Designing a binder for Fluviicola 3-oxoacyl-ACP synthase

The target is 3-oxoacyl-ACP synthase from Fluviicola, possibly one domain of it: MDKRTLFQLLTAGISEKITSLQADIADLQKGMTEDSKSSAGDKFETAREMAQQELVKLSKQLNEQHRLKSLLANQPIEHTLQVQPGSLVQTNKGLFLIGIPIGNNFFEGKKLTGIGLGAPLGQLLLHKKKADQVFFNNQQFIIEEIY
The binder is a 94-residue minibinder, and its starting sequence is: SRRRRVRELRRRFLEKLRRILRALREAEEEEEEEEEDDDGGGSESDILASESYEDADGKERTLLVHLTVRQGEESYAEIFRRFMRRVRRALRQL

Predicted starting complex, target first:
Amino acid sequence: MDKRTLFQLLTAGISEKITSLQADIADLQKGMTEDSKSSAGDKFETAREMAQQELVKLSKQLNEQHRLKSLLANQPIEHTLQVQPGSLVQTNKGLFLIGIPIGNNFFEGKKLTGIGLGAPLGQLLLHKKKADQVFFNNQQFIIEEIY
Amino acid sequence: SRRRRVRELRRRFLEKLRRILRALREAEEEEEEEEEDDDGGGSESDILASESYEDADGKERTLLVHLTVRQGEESYAEIFRRFMRRVRRALRQL
């Protein structure tokens, strides 16, 4: 699978998450509006408080997905000789997307791990070249290919 | 026919899901001995599968099925059921 097709797949997955979060937020907001129109005792105040906390949580998740989608869309596709932000790096320990912290993604029997630049492994791999080695958690990572 | 297309696409998604679940199981076994960088505040994984088909007008269309799973909170049987439910929903749009 080429890098462009992979990025398109990942972007589509993030877009699906955004759509789901937006629907959940809309449903939650609709329920809160209906509750506030009723005369309320202690019961409605507690339910409203819990719904508000969930709304904040969902909104934070939505903002993060928007950020990740933009981050992915702004990455260069061009092959590079050194690991840079946006590099897709094949190692003997797995396939990594550097600088885009999307976590574990499973597709077609493969695992891709998107790691941020703030992560220790991301820092160790940055600027490395094909065939370079890094040691992390007493394990040897060998860069087999940079796409 | 539409029914044959739906049955074939469903079979393809099922095969991909089986491979995905194998990869997920293998990764979870390795994680007990390895770290997982920048998984954020959630130990969540994303499962992605797509299938292409030709619609009635001859245009190539793509169906995407996506599922977010939480590590250790769901059995593989639960993941299987949730994924195939989304496959069924996607196929109804044919």
């Amino acid at each position: 699978m080429d890098k462009r097709t992979l990025f398109q797949l990942l972007t589509a997955g993030i877009s699906e998450k955004i759509t789901s979060l937006q629907a959940d937020i809309a449903d939650l907001q609709k329920g809160m509006t209906e509750d506030s129109k009723s005369s309320a005792g202690d019961k409605f105040e507690t339910a409203r408080e819990m719904a508000q906390q969930e709304l904040v949580k969902l909104s934070k998740q939505l903002n993060e997905q928007h950020r990740l989608k933009s981050l992915l869309a702004n990455q260069p596709i061009e092959h590079t000789l050194q690991v840079q932000p946006g590099s897709l790096v094949q190692t003997n320990k797995g396939l990594f997307l550097i600088g885009i912290p999307i976590g574990n993604n499973f597709f077609e029997g493969k695992k891709l791990t998107g790691i941020g630049l703030g992560a220790p492994l991301g820092q160790l791999l940055l600027h490395k070249k094909k065939a370079d080695q890094v040691f992390f958690n007493n394990q040897q990572f060998i860069i087999e290919e940079i796409y | 026919s539409r029914r044959r297309r739906v049955r074939e696409l469903r079979r393809r998604f099922l095969e991909k899901l089986r491979r995905i679940l194998r990869a997920l199981r293998e990764a979870e076994e390795e994680e007990e001995e390895e770290e997982e960088d920048d998984d954020g505040g959630g130990s969540e994984s994303d499962i992605l599968a797509s299938e292409s088909y030709e619609d009635a007008d001859g245009k190539e269309r793509t169906l995407l099925v996506h599922l977010t799973v939480r590590q250790g909170e769901e059995s593989y049987a639960e993941i299987f059921r949730r994924f195939m439910r989304r496959v069924r929903r996607a196929l109804r749009q044919l």
All structures and binding changes here are computed by a model that judges predicted interfaces; none has been measured.

1. Problem: A triple mutant carries E to A at position 34, S to E at position 45 and I to D at position 47. In the binder, E34 sits in a loop and hydrogen-bonds to the target's Q139. S45 and I47 lie on strand 1, where S45 packs against the target's F106 and I47 just grazes it. Do these mutations weaken the predicted interaction between the binder and the target? Solution: Yes, the model expects a much weaker interaction, and the starting design stays the best design so far. The mutant can't be placed with confidence, so no new contacts can be read. Two acidic side chains near an aromatic ring may be part of the trouble, but the three mutations aren't separated.

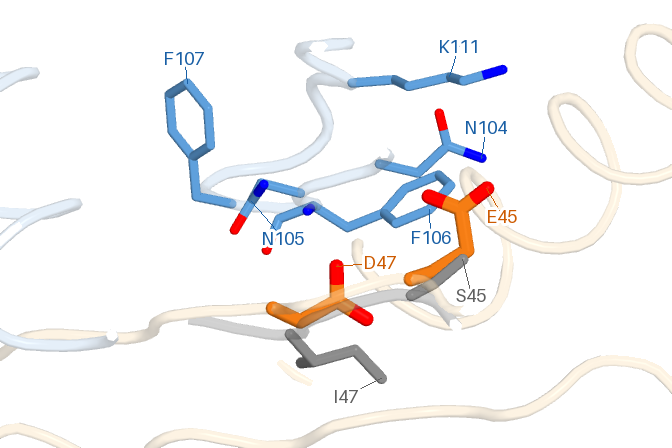
Binder mutations S45E and I47D, with the old side chains in gray, the new ones in orange and the target's N104, N105, F106, F107 and K111 in blue. Dashes in these pictures mark polar contacts in a single prediction; the text counts only contacts that most of the models share.

2. Problem: Binder residue L48, on strand 1, packs against the target's L9 and N105, and its backbone pairs with that of F106. Choose one label for the predicted effect of L to A at position 48: beneficial, detrimental, or neutral. Solution: Detrimental, and strongly so in the prediction; the starting design is kept. No confident placement remains to show what A48 touches. Alanine offers much less nonpolar surface than leucine, which probably matters here.

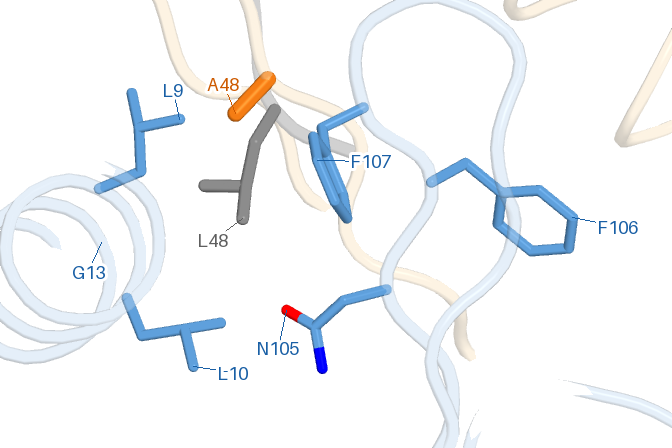
Binder mutation L48A beside the target's L9, L10, G13, N105, F106 and F107.

3. Problem: On strand 1, the binder's D46 forms a salt bridge with the target's K17, packs on N105, and pairs through its backbone with N104 and F106. Is D to N at position 46 a gain-of-affinity substitution? Solution: No, predicted affinity is about unchanged, so D46 stays. N46 keeps the backbone pairing and the packing, and its side chain hydrogen-bonds to N105 and to the backbone of N104. The binder's E44 now makes the salt bridge with K17. These new contacts may make up for the lost charge.

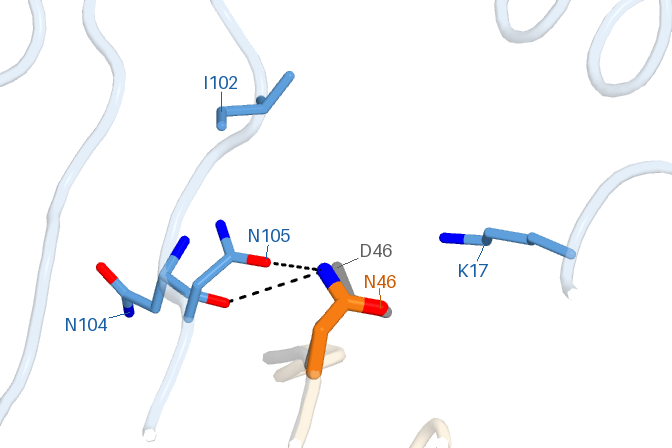
Binder mutation D46N near the target's K17, I102, N104 and N105.

4. Problem: D38 is in a binder loop and has no steady contact with the target. Can the D to L mutant at position 38 out-bind the best design so far? Solution: No, it is predicted to tie, and D38 is retained. L38 makes no steady contact either. With nothing on the target to meet, the change from acidic to nonpolar probably has little to act on.

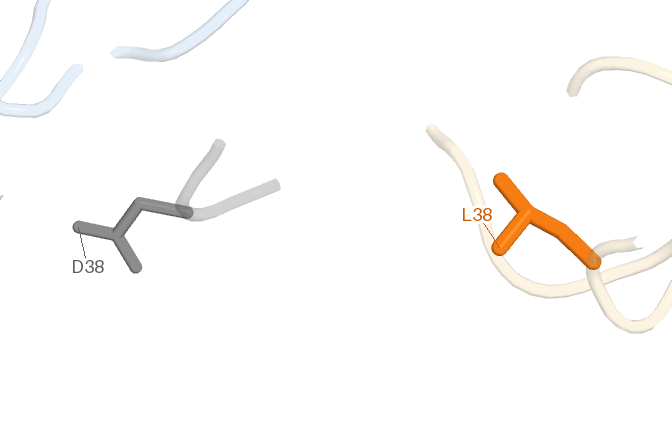
Binder mutation D38L, with the old binder laid onto the new pose and no target residue close enough to draw.

5. Problem: The next mutant combines A to G at position 27, D to E at position 39 and L to V at position 48. The binder's A27, on helix 1, packs on the target's F106 and K111; D39, in a loop, has no steady contact; L48 has the packing and backbone pairing described earlier. Is the predicted interaction weakened? Solution: Yes, by a large margin, and the earlier design stands. The model finds no confident placement, so the contacts can't say which mutation is to blame. Both G27 and V48 remove nonpolar side-chain bulk, a plausible shared cost.

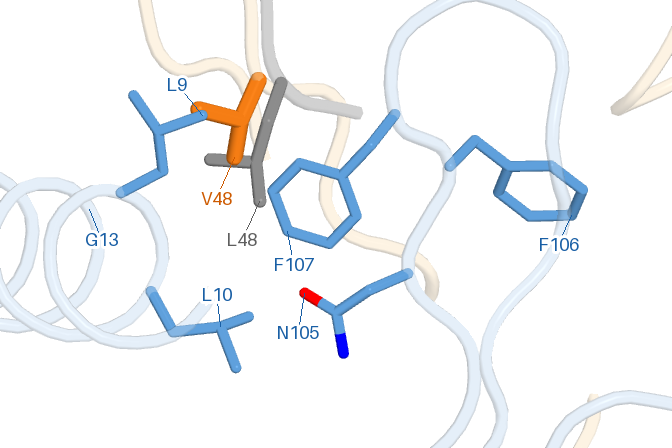
Binder mutation L48V, from the mutant with A27G and D39E, near the target's L9, L10, G13, N105, F106 and F107.

6. Problem: A23, on the binder's helix 1, packs against the target's F106 and G109. Choose a label for the predicted effect of A to V at position 23: beneficial, detrimental, or neutral. Solution: Neutral; the mutant is predicted to bind about as well, and A23 remains. V23 packs on the same two residues, while the binder's D46 loses its packing on N105. The larger nonpolar side chain seems to be tolerated without adding a useful contact.

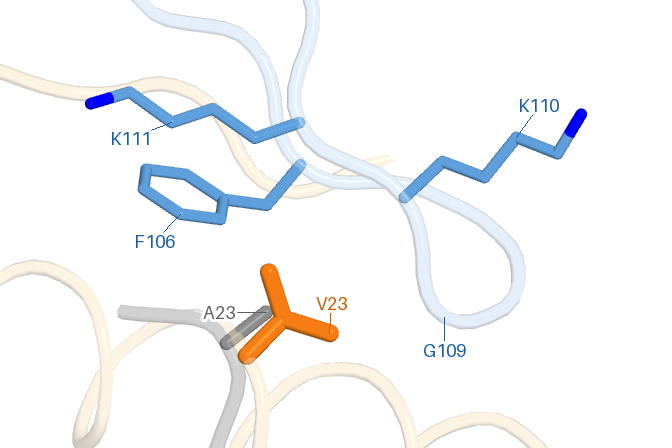
Binder mutation A23V beside the target's F106, G109, K110 and K111.

7. Problem: Three mutations arrive together: R to H at position 19, A to S at position 27 and T to R at position 68. On helix 1, the binder's R19 grazes the target's E108 and G109, and A27 packs on F106 and K111. On strand 2, T68 comes only lightly near K17. Is this a gain-of-affinity combination? Solution: No, predicted affinity falls, and all three original residues stay. H19 still only grazes its neighbors. S27 keeps its packing and adds a hydrogen bond to K111, while R68 packs on K17. That last pairing puts two positive charges close together, which may contribute to the loss.

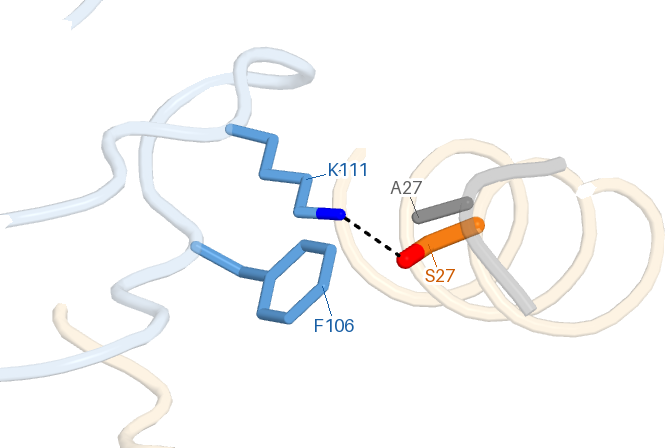
Binder mutation A27S near the target's F106 and K111.

8. Problem: Another mutant has E to K at position 44, S to T at position 45 and L to Y at position 48, all on the binder's strand 1. E44 has no steady target contact, S45 packs on the target's F106, and L48 packs on L9 and N105. Can it out-bind the best design so far? Solution: No, it is predicted to fall far short, and the earlier design is kept. Its placement is too uncertain to give contacts. Tyrosine is bulkier and more polar than leucine, so it may suit position 48 poorly, though the other two mutations could also contribute.

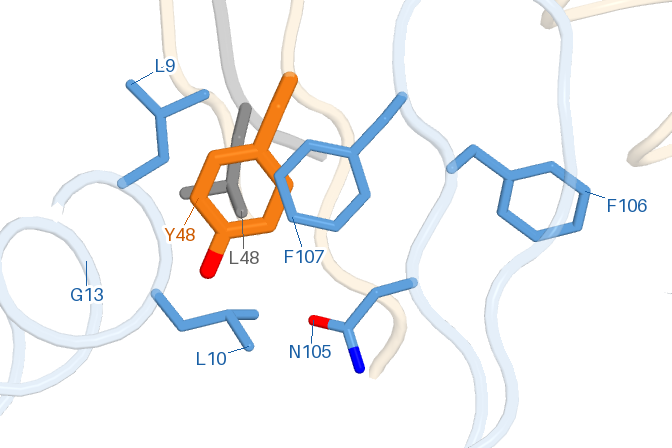
Binder mutation L48Y near the target's L9, L10, G13, N105, F106 and F107.

9. Problem: Consider K to R at position 16, A to S at position 23 and E to N at position 34. On the binder's helix 1, K16 lightly meets the target's E108, and A23 packs on F106 and G109; the loop residue E34 hydrogen-bonds to Q139. Does the combination weaken the predicted interaction? Solution: Yes, it does, and none of the three is adopted. Yet R16 forms a salt bridge with E108, S23 keeps its packing and hydrogen-bonds to the backbone of G109 and K110, and N34 still bonds to Q139. The contacts don't explain the loss; extra polar bonds evidently don't guarantee a better prediction.

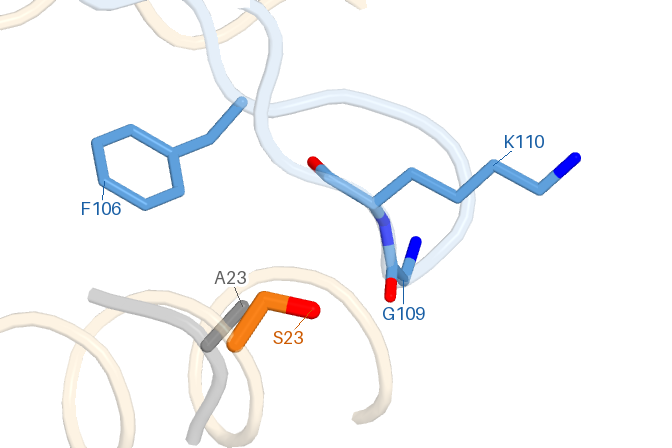
Binder mutation A23S near the target's F106, G109 and K110.

10. Problem: Now L to V at position 48 stands alone, replacing the binder leucine that packs on the target's L9 and N105. Which label fits the prediction: beneficial, detrimental, or neutral? Solution: Detrimental; predicted binding is weaker, and L48 stays. V48 still packs on L9 and keeps the backbone pairing with F106, but its packing on N105 is gone. Valine is nonpolar too, so its smaller size is the likelier problem.

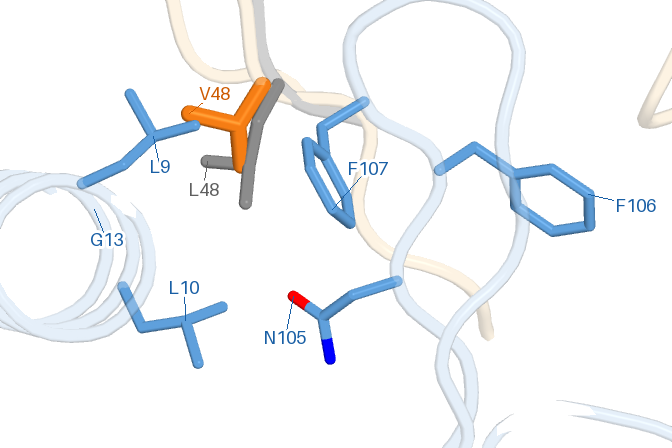
Binder mutation L48V, made alone, near the target's L9, L10, G13, N105, F106 and F107.

11. Problem: The binder's L64, on strand 2, packs against the target's A12. Is L to R at position 64 a gain-of-affinity substitution? Solution: No, it is predicted to reduce affinity, and L64 is kept. R64 packs on L9 instead of A12. The binder's L48 gains packing on L10, but E34 loses its hydrogen bond to Q139. A charged side chain is probably a poor match for these nonpolar neighbors.

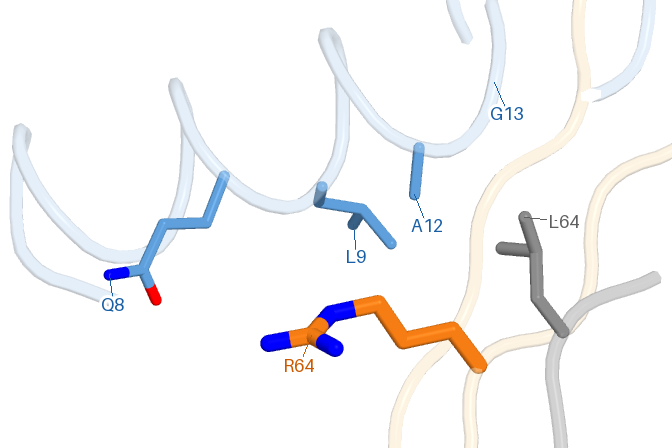
Binder mutation L64R near the target's Q8, L9, A12 and G13.

12. Problem: The next mutant joins R to Q at position 19, E to R at position 34 and L to N at position 48. The binder's R19 grazes the target's E108 and G109, E34 hydrogen-bonds to Q139, and L48 packs on L9 and N105. Can it out-bind the best design so far? Solution: No, the prediction puts it behind, and the earlier design continues. Q19 still only grazes the target, and R34 loses the bond to Q139. N48 keeps packing on L9 and the backbone pairing, swapping its packing on N105 for a hydrogen bond. Polar asparagine may be a poor stand-in for leucine, but the mutations aren't separated.

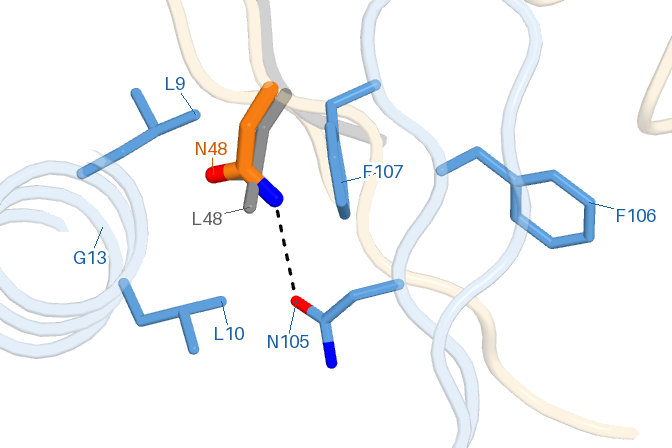
Binder mutation L48N near the target's L9, L10, G13, N105, F106 and F107.

13. Problem: With L to G at position 48, the binder gives up the whole side chain that packs on the target's L9 and N105. Does this weaken the predicted interaction? Solution: Yes, severely, and L48 remains. The binder shifts on the target. G48 pairs through its backbone with F106 and E108, but the side-chain packing is gone. I20 moves from F106 and F107 to E108, I47 packs on F106, the backbone of S50 bonds to E108, and E34 loses Q139. The missing nonpolar side chain is the likely root of the loss.

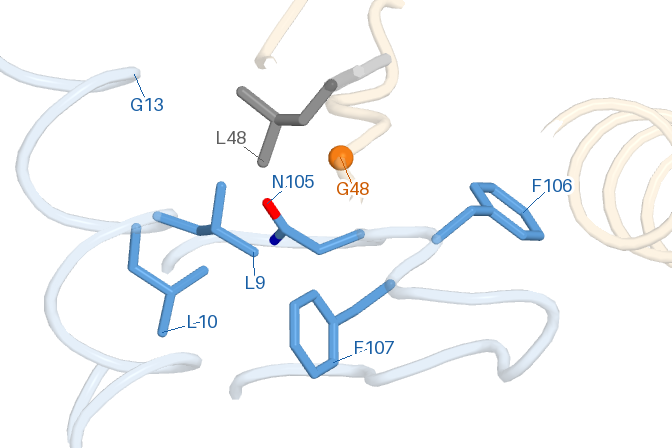
Binder mutation L48G near the target's L9, L10, G13, N105, F106 and F107.

14. Problem: This mutant has G to A at position 41, S to A at position 45 and I to L at position 47. The binder's G41 is in a loop without steady contact; on strand 1, S45 packs on the target's F106 and I47 only grazes it. Choose a label for the prediction: beneficial, detrimental, or neutral. Solution: Beneficial; predicted binding improves, and all three mutations enter the best design so far. A41 still has no steady contact, A45 keeps its packing on F106, and L47 now packs there too. More nonpolar contact with the aromatic ring may help, though the gain can't be assigned to one mutation.

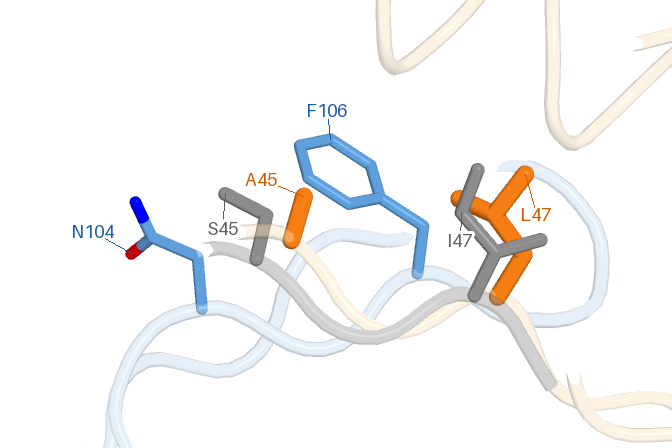
Binder mutations S45A and I47L near the target's N104 and F106.

15. Problem: In this updated design, the binder's D46 still has its salt bridge with the target's K17, its packing on N105 and its backbone pairing with N104 and F106. Is D to T at position 46 a gain-of-affinity substitution? Solution: Yes, predicted affinity improves, and T46 joins the best design so far. The backbone pairing survives without the salt bridge or the packing. L48 gains packing on L10 and F107, and L64 on Q8, while K16 loses a salt bridge with E108 and I20 its packing on F106 and F107. The added nonpolar packing may outweigh those losses.

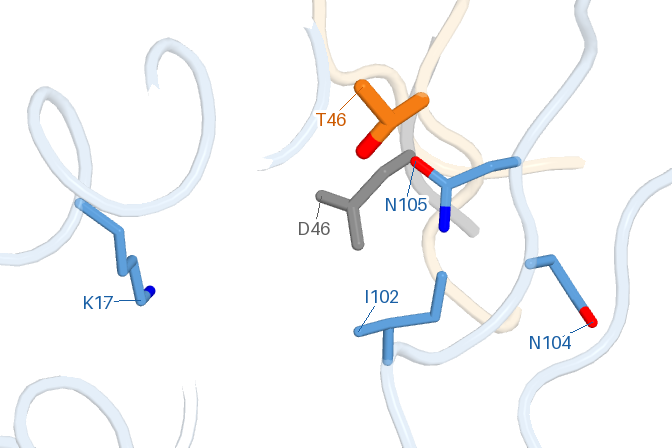
Binder mutation D46T near the target's K17, I102, N104 and N105.

16. Problem: Next come R to E at position 19, L to T at position 24 and R to L at position 86. On the binder's helix 1, R19 grazes the target's G109 and L24 packs on F106; on helix 2, R86 forms a salt bridge with E16. Can this mutant out-bind the best design so far? Solution: No, it is predicted to fall far short, and the design with T46 is kept. E19 still grazes G109 and T24 still packs on F106, but L86 has no steady contact. Losing the opposite-charge pair with E16 may contribute, though the three mutations aren't tested apart.

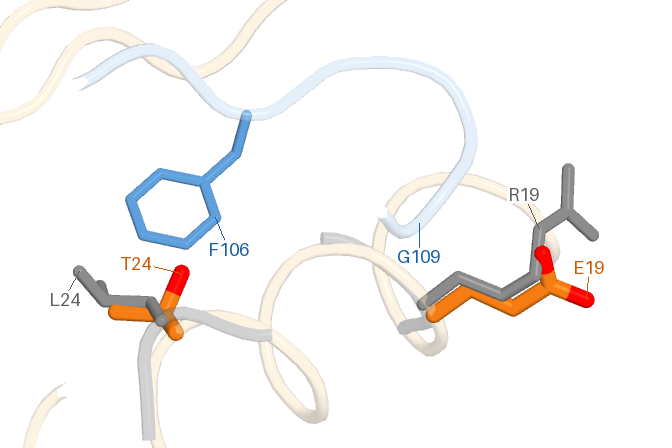
Binder mutations R19E and L24T near the target's F106 and G109.

17. Problem: The binder's L48 now packs on the target's L9, L10, N105 and F107, with its backbone paired to F106. Does L to W at position 48 weaken the predicted interaction? Solution: Yes, it does, and L48 stays. W48 keeps all those contacts, adds packing on G13 and hydrogen-bonds to N105. K16 regains E108 and I20 regains F107, but L64 loses Q8, and H66 loses A12 and E16. Tryptophan's larger size may disturb the neighboring fit despite its own added contacts.

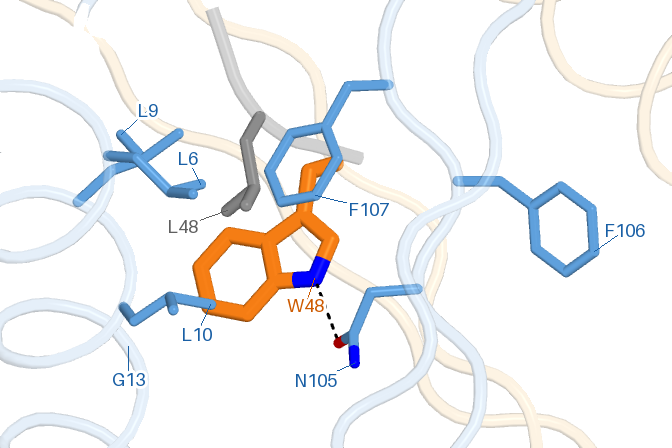
Binder mutation L48W near the target's L6, L9, L10, G13, N105, F106 and F107.

The overall best is the design carrying A41, A45, T46 and L47, which is predicted to bind far better than the start: SRRRRVRELRRRFLEKLRRILRALREAEEEEEEEEEDDDGAGSEATLLASESYEDADGKERTLLVHLTVRQGEESYAEIFRRFMRRVRRALRQL

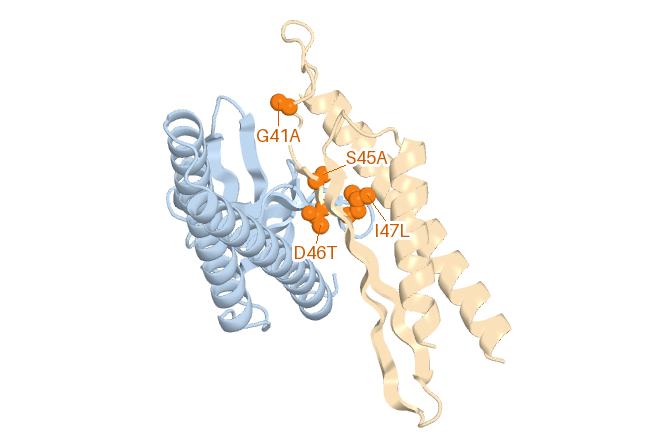
The whole final complex, with the target in pale blue, the binder in pale orange and the side chains that differ from the start as orange spheres.

What this target wants from a binder

The predictions favor a nonpolar binder surface around the target's F106, supplied by A23, L24 and A27 on helix 1 and A45 and L47 on strand 1. Valine is tolerated at 23. The mutants with serine at 23 or 27 do worse, but always alongside other mutations.

Position 48 gives the clearest lesson: keep leucine, which packs on L9, L10, N105 and F107. Alanine, glycine, valine and tryptophan each do worse alone, and the mutants containing tyrosine or asparagine also lose. Being nonpolar isn't enough; size seems to matter too.

At 64, leucine suits Q8 and L9 better than arginine does. At 46, threonine is favored over aspartate, while asparagine merely ties with it, so the salt bridge to K17 looks dispensable. H66 packs on A12, G13 and E16, and Q71 hydrogen-bonds to N104, but neither was varied.

Basic R86 pairs with acidic E16 and is worth keeping, though its loss was tested only in company. Avoid trimming or enlarging L48 or placing a charge at 64, and be wary of acidic residues at 45 and 47 or more positive charge near K17. Above all, don't count contacts as proof: several mutants gain hydrogen bonds and are still predicted to bind less well.